Side-chain changes at the interface of a nanobody with an archaeal aminotransferase-fold protein

The nanobody covers a largely helical surface of its target, a class III aminotransferase-fold, pyridoxal phosphate-dependent enzyme from a Candidatus Poseidoniales archaeon. The site combines the end of one helix and its adjoining loop with the face of a second helix, where hydrophobic and charged side chains are interspersed. All structures and binding outcomes here are computed predictions, with no measurements behind them.

Target sequence: MTTNPRALETAVAVLGQITPELRTNIRERGNELVEKLTALAEKMPEIILKVQGTGLLCSAELDPETHQVVGFGQVEELCRTMGLGIIHGGKNALRFTPHFGITSEEIDLIIEIVERALIFHANDNS

Starting nanobody: QVQLVESGGGLVQVGGSLRLSCVVSGSISSISIMGWYRQAPGKRREMVADITYKGNALYAGSVKGRFTISRDNAKKTSYLQMNNVKPEDTGVYYCRLFSLPSYWGQGTQVTVSS

Computed backbone of the complex, before any changes:
């Protein structure tokens, strides 16, 4: 399979924009995101079953008996209505792909949004 | 462009009542969770109440039973009914639209006098 030359040029340009400072941010903020999501999971162990991540690629698996990620009115949609784009995938997981320059303040906001979505999902769907 | 404007703040006597309003304006695709927060001088901003589009509410323990959050979805407005106010309720009250990025109003002062 040959790669489109324009796609290759775009990929090279994007990779050239990942400076040492941005790579440090990805590592440090990625650890922060996983750590804070894990802390949230410890507060809600019957809802968030597993948190895992590498760099800024992070996921939180939810108990499907209480919280569905996908579906009308479900957790992914609630997050999206608050401006938090979640990639759903796996076996009922929220997958986070924040921008490379994310800040600690934005991470805190992500945690607040997820917490509210999980709390109110139970109230709104009961 | 999203803007939140609070109103209804002012001076209220201990034990009295006050109603705050927050109107959301501008182009926004959806209004999900709205909230009220407050900040006393020298303290961190703290949650007071949150309300979903369907009207389900969550309250801080310090105001539970005294404050009621409500909303009018057609008017894109959130209300905070403050009853039996205490001196500890003094502060600047901010409305919030939960989103990424989050939107905040500029705040309205509530002062509880004895």
């Amino acid at each position: 399979m040959t790669t489109n030359p324009r796609a290759l040029e775009t990929a090279v340009a994007v990779l050239g924009q990942i400076t040492p400072e941005l790579r440090t941010n990805i590592r440090e903020r990625g650890n922060e995101l996983v750590e804070k999501l894990t802390a949230l999971a410890e507060k809600m162990p019957e809802i968030i079953l597993k948190v895992q991540g590498t760099g800024l690629l992070c996921s939180a698996e939810l108990d499907p008996e209480t919280h569905q990620v996908v579906g009308f009115g479900q957790v992914e949609e609630l997050c999206r209505t608050m401006g938090l784009g979640i990639i759903h995938g796996g076996k009922n997981a929220l997958r986070f792909t924040p921008h490379f320059g994310i800040t600690s303040e934005e991470i805190d906001l992500i945690i607040e949004i997820v917490e509210r979505a999980l709390i109110f999902h139970a109230n709104d769907n009961s | 462009q999203v803007q939140l404007v609070e109103s209804g703040g002012g001076l209220v006597q201990v034990g009295g009542s006050l109603r705050l309003s927050c109107v959301v304006s501008g182009s926004i695709s959806s209004i999900s969770i709205m909230g009220w927060y407050r900040q006393a001088p020298g303290k961190r901003r703290e949650m007071v109440a949150d309300i979903t589009y369907k009207g389900n509410a969550l309250y801080a323990g310090s105001v539970k039973g005294r404050f009621t959050i409500s909303r009018d979805n057609a008017k894109k407005t959130s209300y905070l009914q403050m009853n039996n106010v205490k001196p500890e309720d003094t502060g600047v009250y901010y409305c919030r639209l939960f989103s990424l990025p989050s939107y905040w109003g500029q705040g309205t002062q509530v002062t509880v006098s004895s």

Numbering is sequential along each chain and follows no antibody scheme. In the binder's CDR1 loop, S32 hydrogen-bonds to target T81, and I33 lies against target M82, R116 and F120. CDR2 gathers around target F120, with binder D50 forming a salt bridge to target R116. In CDR3, R96 pairs with target E112, while F98 and L100 meet the target around M82. This design is the initial running best.

1. Engineered into the running best, S30->R + N56->V + P101->T is predicted to loosen binding greatly. Binder N56 rests against target F120 and N123 and hydrogen-bonds to D124, whereas S30 and P101 only graze the target. Valine cannot supply that bond, a plausible cause, but the variant has no reliable pose in which to check it.

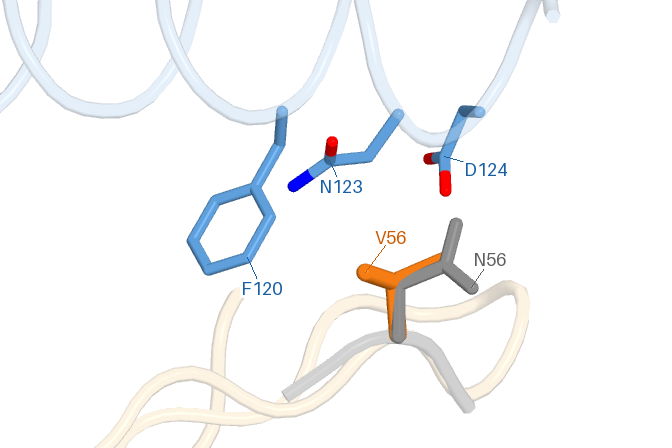
N56->V on the earlier pose, with the old side chain gray, the new one orange and target F120, N123 and D124 blue. Each close-up shows one of several predicted models, with close polar atoms joined by dashes; a bond that most other predictions lack is treated as absent in the text.

2. Following D50->Y + L100->I, the binder is expected to hold the target much less tightly, and its placement becomes uncertain. Tyrosine removes the charge that pairs with target R116. Isoleucine branches next to the backbone, which may disturb both the main-chain hydrogen bond from L100 to target M82 and its packing against G83, L84 and L109.

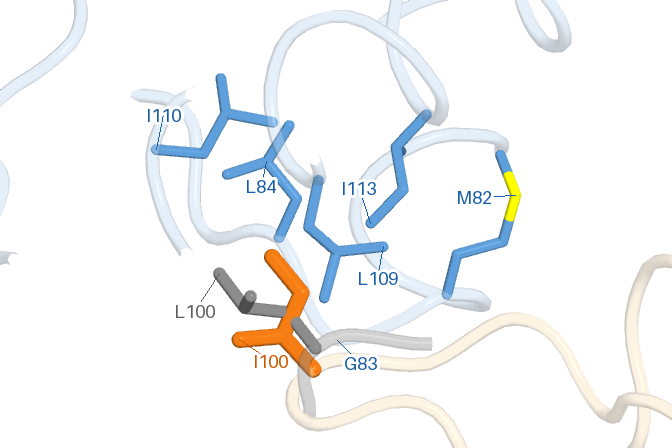
L100->I on the earlier pose, beside target M82, G83, L84 and L109.

3. Given S32->T + R96->S, the variant is expected to fall far short of the running best in binding. No dependable complex emerges. Threonine retains a hydroxyl for target T81, but serine cannot replace the salt bridge to target E112, making R96->S the likelier cause.

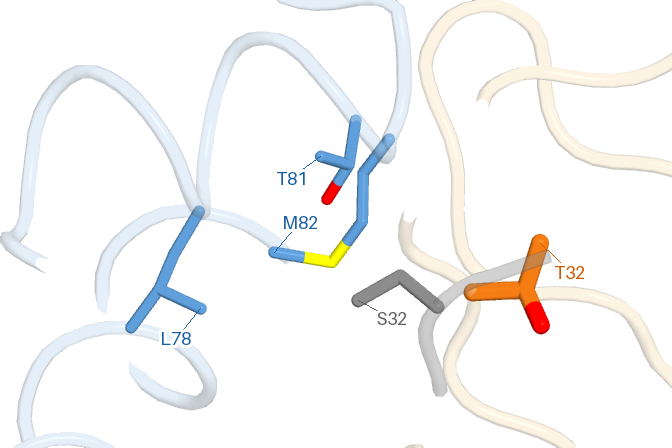
S32->T on the earlier pose, near target L78, T81 and M82.

4. For the binder carrying S99->Y + S102->K, predicted association is about on par with the running best. Tyrosine turns a marginal contact into packing against target T81, M82 and G83, while lysine gives up the serine's packing on target L109 and only brushes it and E105. Gain and loss may cancel, and neither mutation is kept.

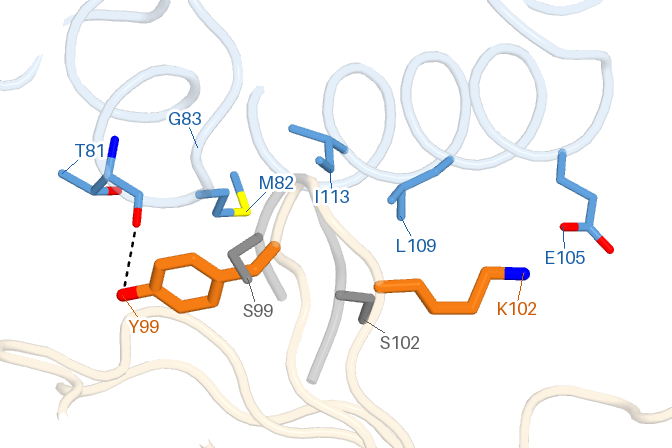
S99->Y + S102->K with target T81, M82, G83, E105 and L109.

5. With S32->G + D50->S + L58->E, binding is expected to decrease sharply. The mutations remove the hydroxyl bonded to target T81 and the charge paired with target R116, and put a carboxylate where leucine covers target F120. Any of these could explain why the variant finds no convincing pose.

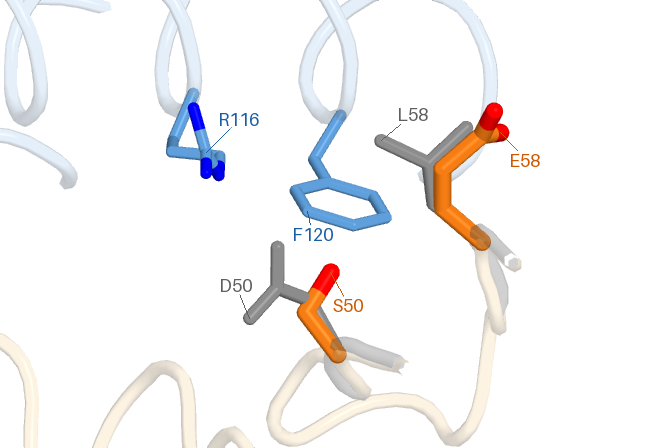
L58->E + D50->S on the earlier pose, facing target R116 and F120.

6. As far as predicted binding goes, I33->L + L58->G is detrimental. Binder L33 keeps target M82 and F120 and gains a backbone hydrogen bond to T81, but leaves R116, and glycine forfeits most of the contact with F120. Binder S32 also releases target T81, and framework Y37 switches its hydrogen bond from target R116 to E112. Thinner packing around R116 and F120 probably outweighs the new bonds.

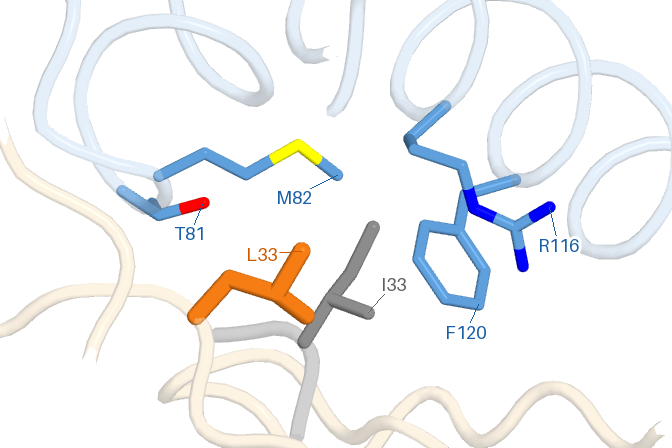
I33->L among target T81, M82, R116 and F120.

7. Introduced into the running best, N56->K + L100->E is predicted to weaken binding severely, leaving no well-defined complex. Glutamate brings a charge to where leucine meets target L84 and L109, probably at a high cost in desolvation. Lysine could in principle pair with target D124, but may be too long to replace asparagine there.

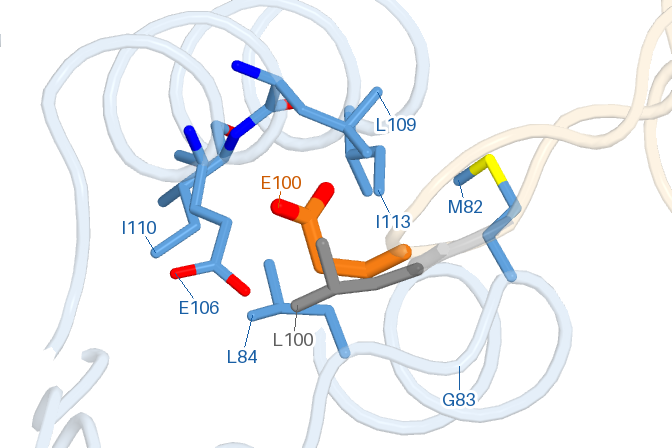
L100->E on the earlier pose, near target M82, L84, E106 and L109.

8. After L100->H + P101->V, the nanobody is predicted to bind far less tightly and cannot be placed reliably. A polar imidazole may suit target L84 and L109 poorly. Although P101 scarcely reaches the target, its rigid ring could help hold CDR3 in shape.

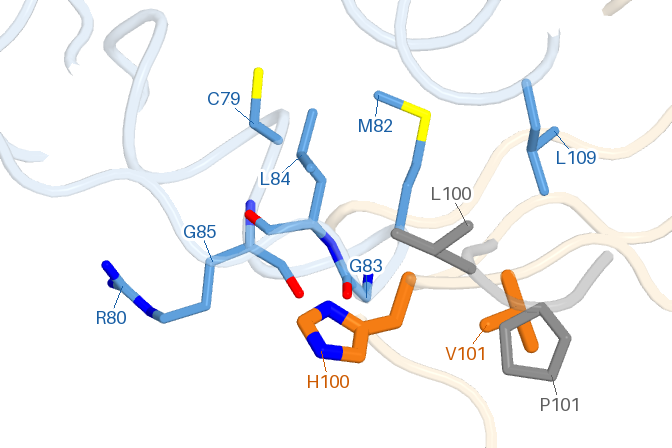
L100->H + P101->V on the earlier pose, beside target M82, G83, L84 and L109.

9. Given D50->L + F98->D + S99->I, the variant is expected to bind far more weakly than the running best. The charge paired with target R116 disappears, and the ring lying against target M82 and R116 becomes a small acid. Without a trustworthy pose, these losses can only be presumed to matter more than the change at the lightly engaged S99.

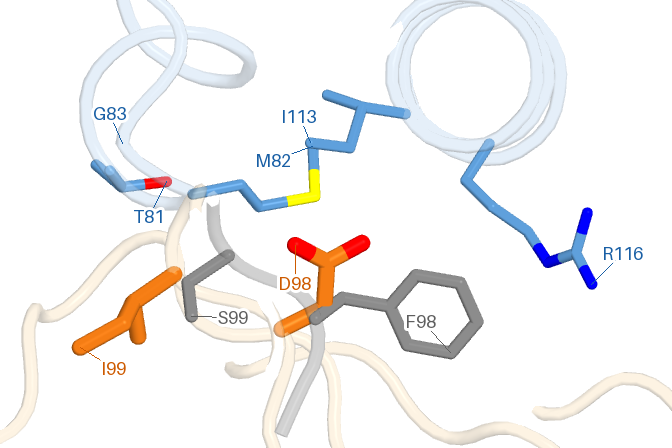
F98->D + S99->I on the earlier pose, with target M82, I113 and R116.

10. For the binder carrying I33->Y + N56->R, computed association is strongly disfavored and the geometry unresolved. Tyrosine may be too bulky for the space I33 fills among target M82, R116 and F120, and arginine may overshoot the short hydrogen bond to target D124.

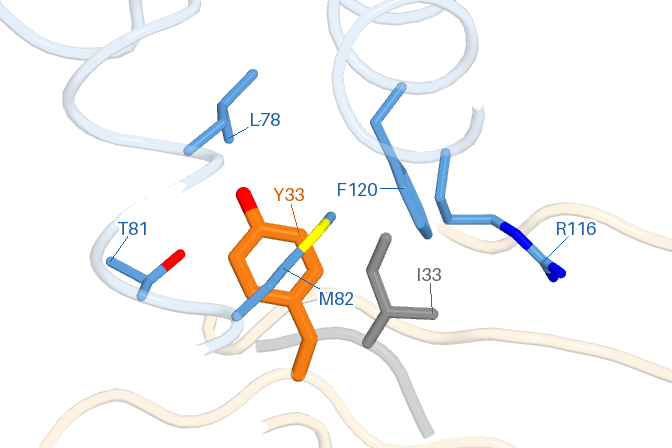
I33->Y with target L78, M82, R116 and F120.

11. Once L58->I + F98->W is introduced, binding is expected to increase. Binder I58 extends its contact from target F120 to R116, I119 and N123, while W98 adds target E112 and I113 to M82 and R116. Binder I33 and S99 gain backbone hydrogen bonds to target T81 and M82, respectively, although S32 loses T81 and I33 loses R116. Broader coverage of the helix plausibly explains the gain, and the pair enters the running best.

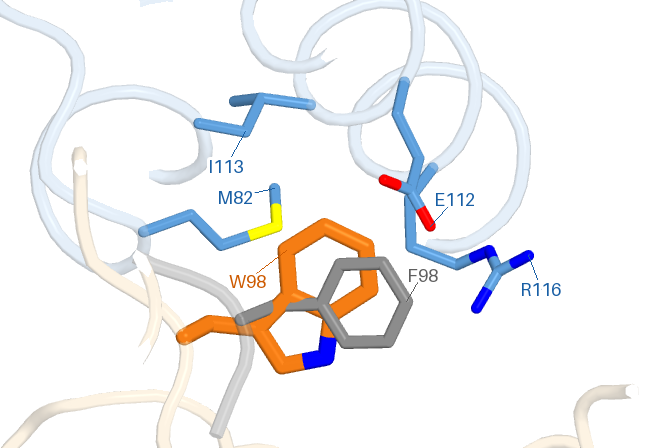
F98->W against target M82, E112, I113 and R116.

12. In terms of predicted binding, R96->Y + P101->F is highly detrimental, with no credible pose. As in trial 3, the charge that pairs with target E112 is removed, which suggests that this salt bridge matters. Replacing the proline may also reshape CDR3.

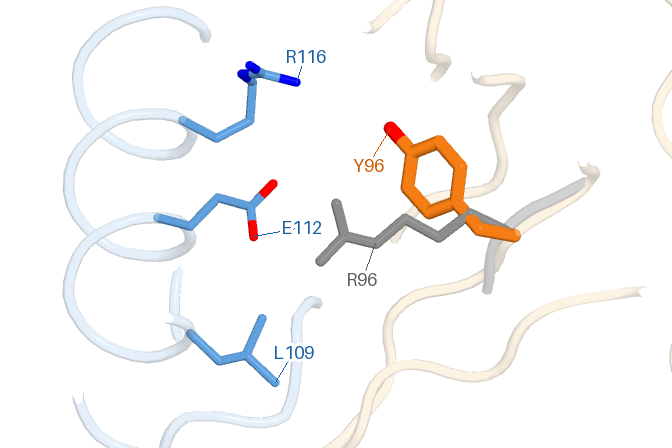
R96->Y on the earlier pose, near target L109, E112 and R116.

13. Built into the running best, I58->F + W98->F is predicted to loosen binding greatly, and the arrangement becomes uncertain. Phenylalanine at 98 is accommodated in the starting design, so suspicion falls on F58, which may crowd target I119 and F120. Losing the tryptophan's reach to target E112 and I113 could contribute.

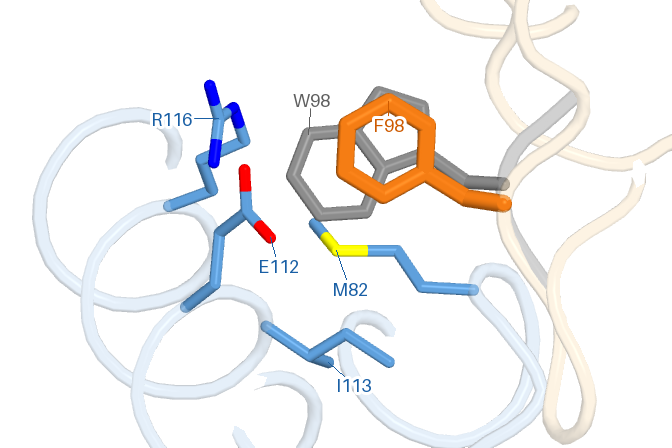
W98->F beside target M82, E112, I113 and R116.

14. Following D50->F + T52->G, the binder is expected to bind much less tightly and lacks a settled pose. Phenylalanine cannot form the salt bridge to target R116, and glycine removes a side chain that rests on target F120, so CDR2 probably loses its hold on both.

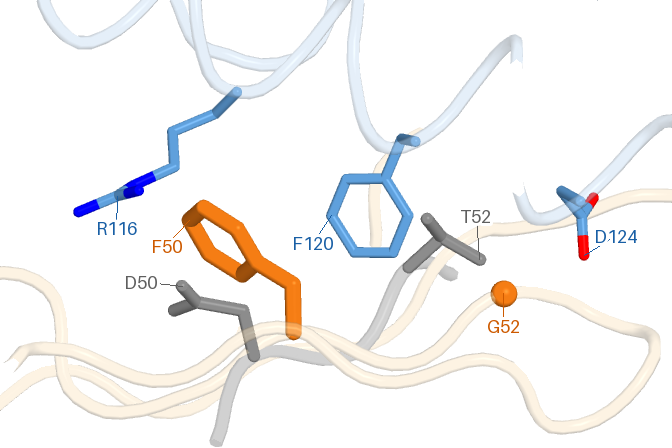
D50->F + T52->G with target R116, F120 and D124.

15. Given T52->R + W98->L, the variant is expected to surpass the running best in binding. Binder R52 stays against target F120 and adds a salt bridge to D124, while the smaller L98 still reaches target M82, E112, I113 and R116. Binder S32 regains target T81 as I33 loses its bond there, and binder R96 approaches the like-charged target R116. The new ion pair or an easier fit for leucine may be responsible, and both mutations are carried forward.

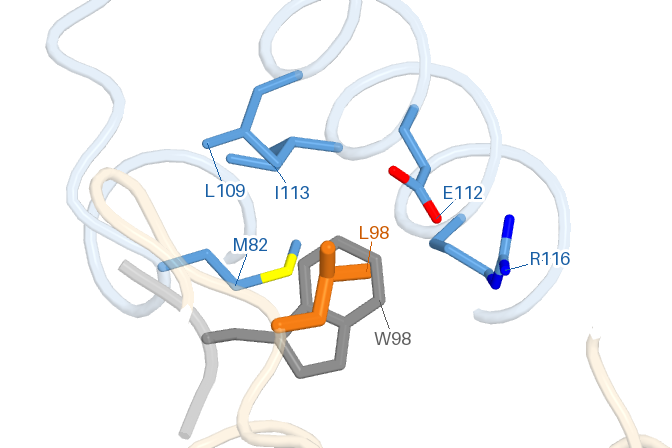
W98->L among target M82, E112, I113 and R116.

16. With D50->Y + I51->Y, modelled association is heavily disfavored relative to the running best, and no reliable complex results. The acid facing target R116 is again missing. Binder I51 hardly contacts target F120, so any harm from tyrosine there may come through the nanobody's own packing.

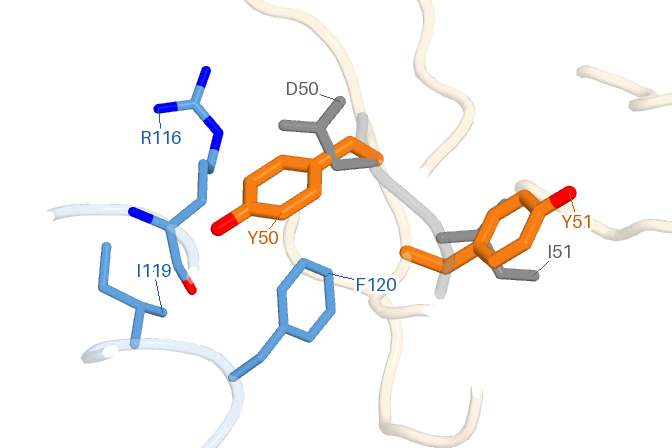
D50->Y + I51->Y on the earlier pose, near target R116, I119 and F120.

17. Once L98->I + S102->F is made, binding is expected to drop steeply. Isoleucine's branching may fit poorly between target M82 and I113, or phenylalanine may crowd target L109, where the serine rests. The pose is too uncertain for contacts to settle the cause.

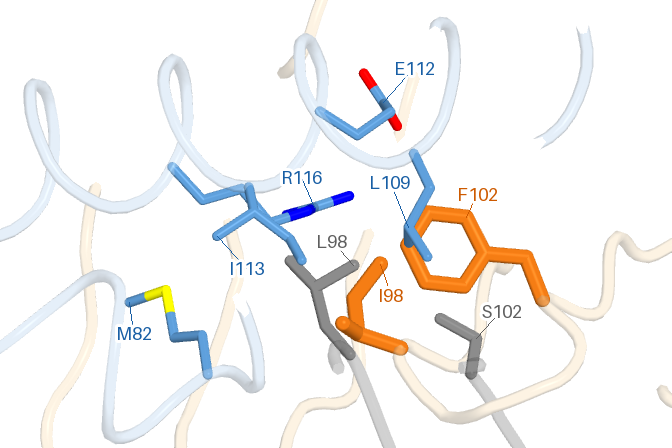
L98->I + S102->F with target M82, L109, I113 and R116.

18. For predicted binding, I33->F + D50->P + S102->D is very damaging, and the binder has no clear placement. Proline removes the salt bridge to target R116 and constrains the backbone. A larger ring beside target M82 and F120, and an acid beside target L109, may compound the loss.

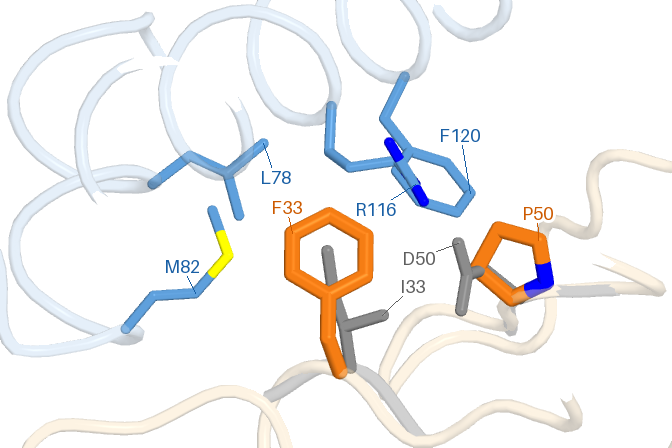
I33->F + D50->P on the earlier pose, beside target M82, R116 and F120.

19. Engineered into the running best, R52->S + N56->S + I58->L is predicted to tighten binding. Both serines lie against target F120 and hydrogen-bond to D124, while L58 keeps F120 and trades target I119 for R116. Binder S30 bonds to the backbone of target T81, I33 regains target R116, and K54 meets target D124. Target R116 loses its bond to binder Y37 but is no longer close to binder R96. A snugger fit with less repulsion may offset the lost salt bridge, and all three mutations are kept.

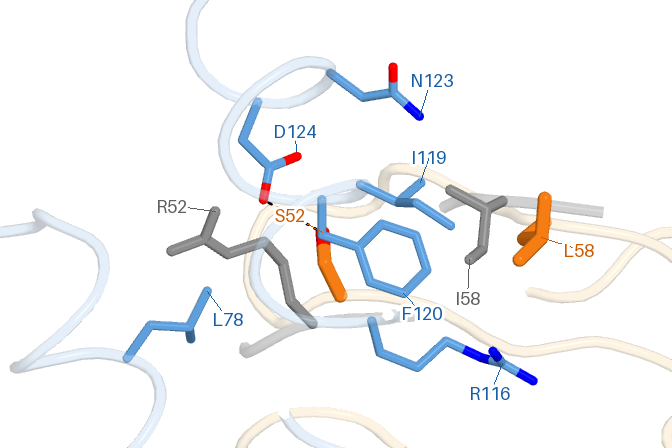
I58->L + R52->S with target R116, I119, F120 and D124.

The design from trial 19 is the best overall and is predicted to bind far better than the start, from which it differs by T52->S + N56->S + F98->L.

Final nanobody: QVQLVESGGGLVQVGGSLRLSCVVSGSISSISIMGWYRQAPGKRREMVADISYKGSALYAGSVKGRFTISRDNAKKTSYLQMNNVKPEDTGVYYCRLLSLPSYWGQGTQVTVSS

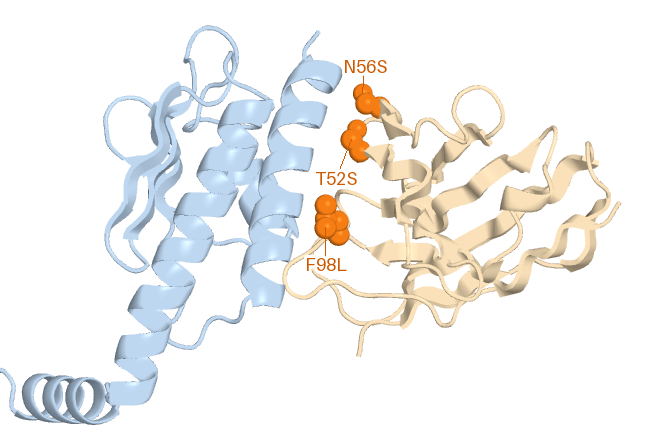
The final complex, with the target pale blue, the binder pale orange and side chains that differ from the start as orange spheres.

Because mutations are always tried in combination, preferences at single positions remain inferences. The predictions favor a binder that covers target M82, L109, I113 and F120 with medium-sized aliphatic side chains: I33, L58, L98 and L100, with isoleucine at 58 and tryptophan at 98 also accommodated. They favor complementary charges alongside, binder D50 for target R116 and binder R96 for target E112, and small hydrogen-bonding residues at the edges, S30 and S32 for target T81 and S52 and S56 for target D124. They argue against removing the charge at 50 or 96, replacing L100 or P101, placing aromatic rings at 33 or 58, and introducing acids at 58, 98 or 100.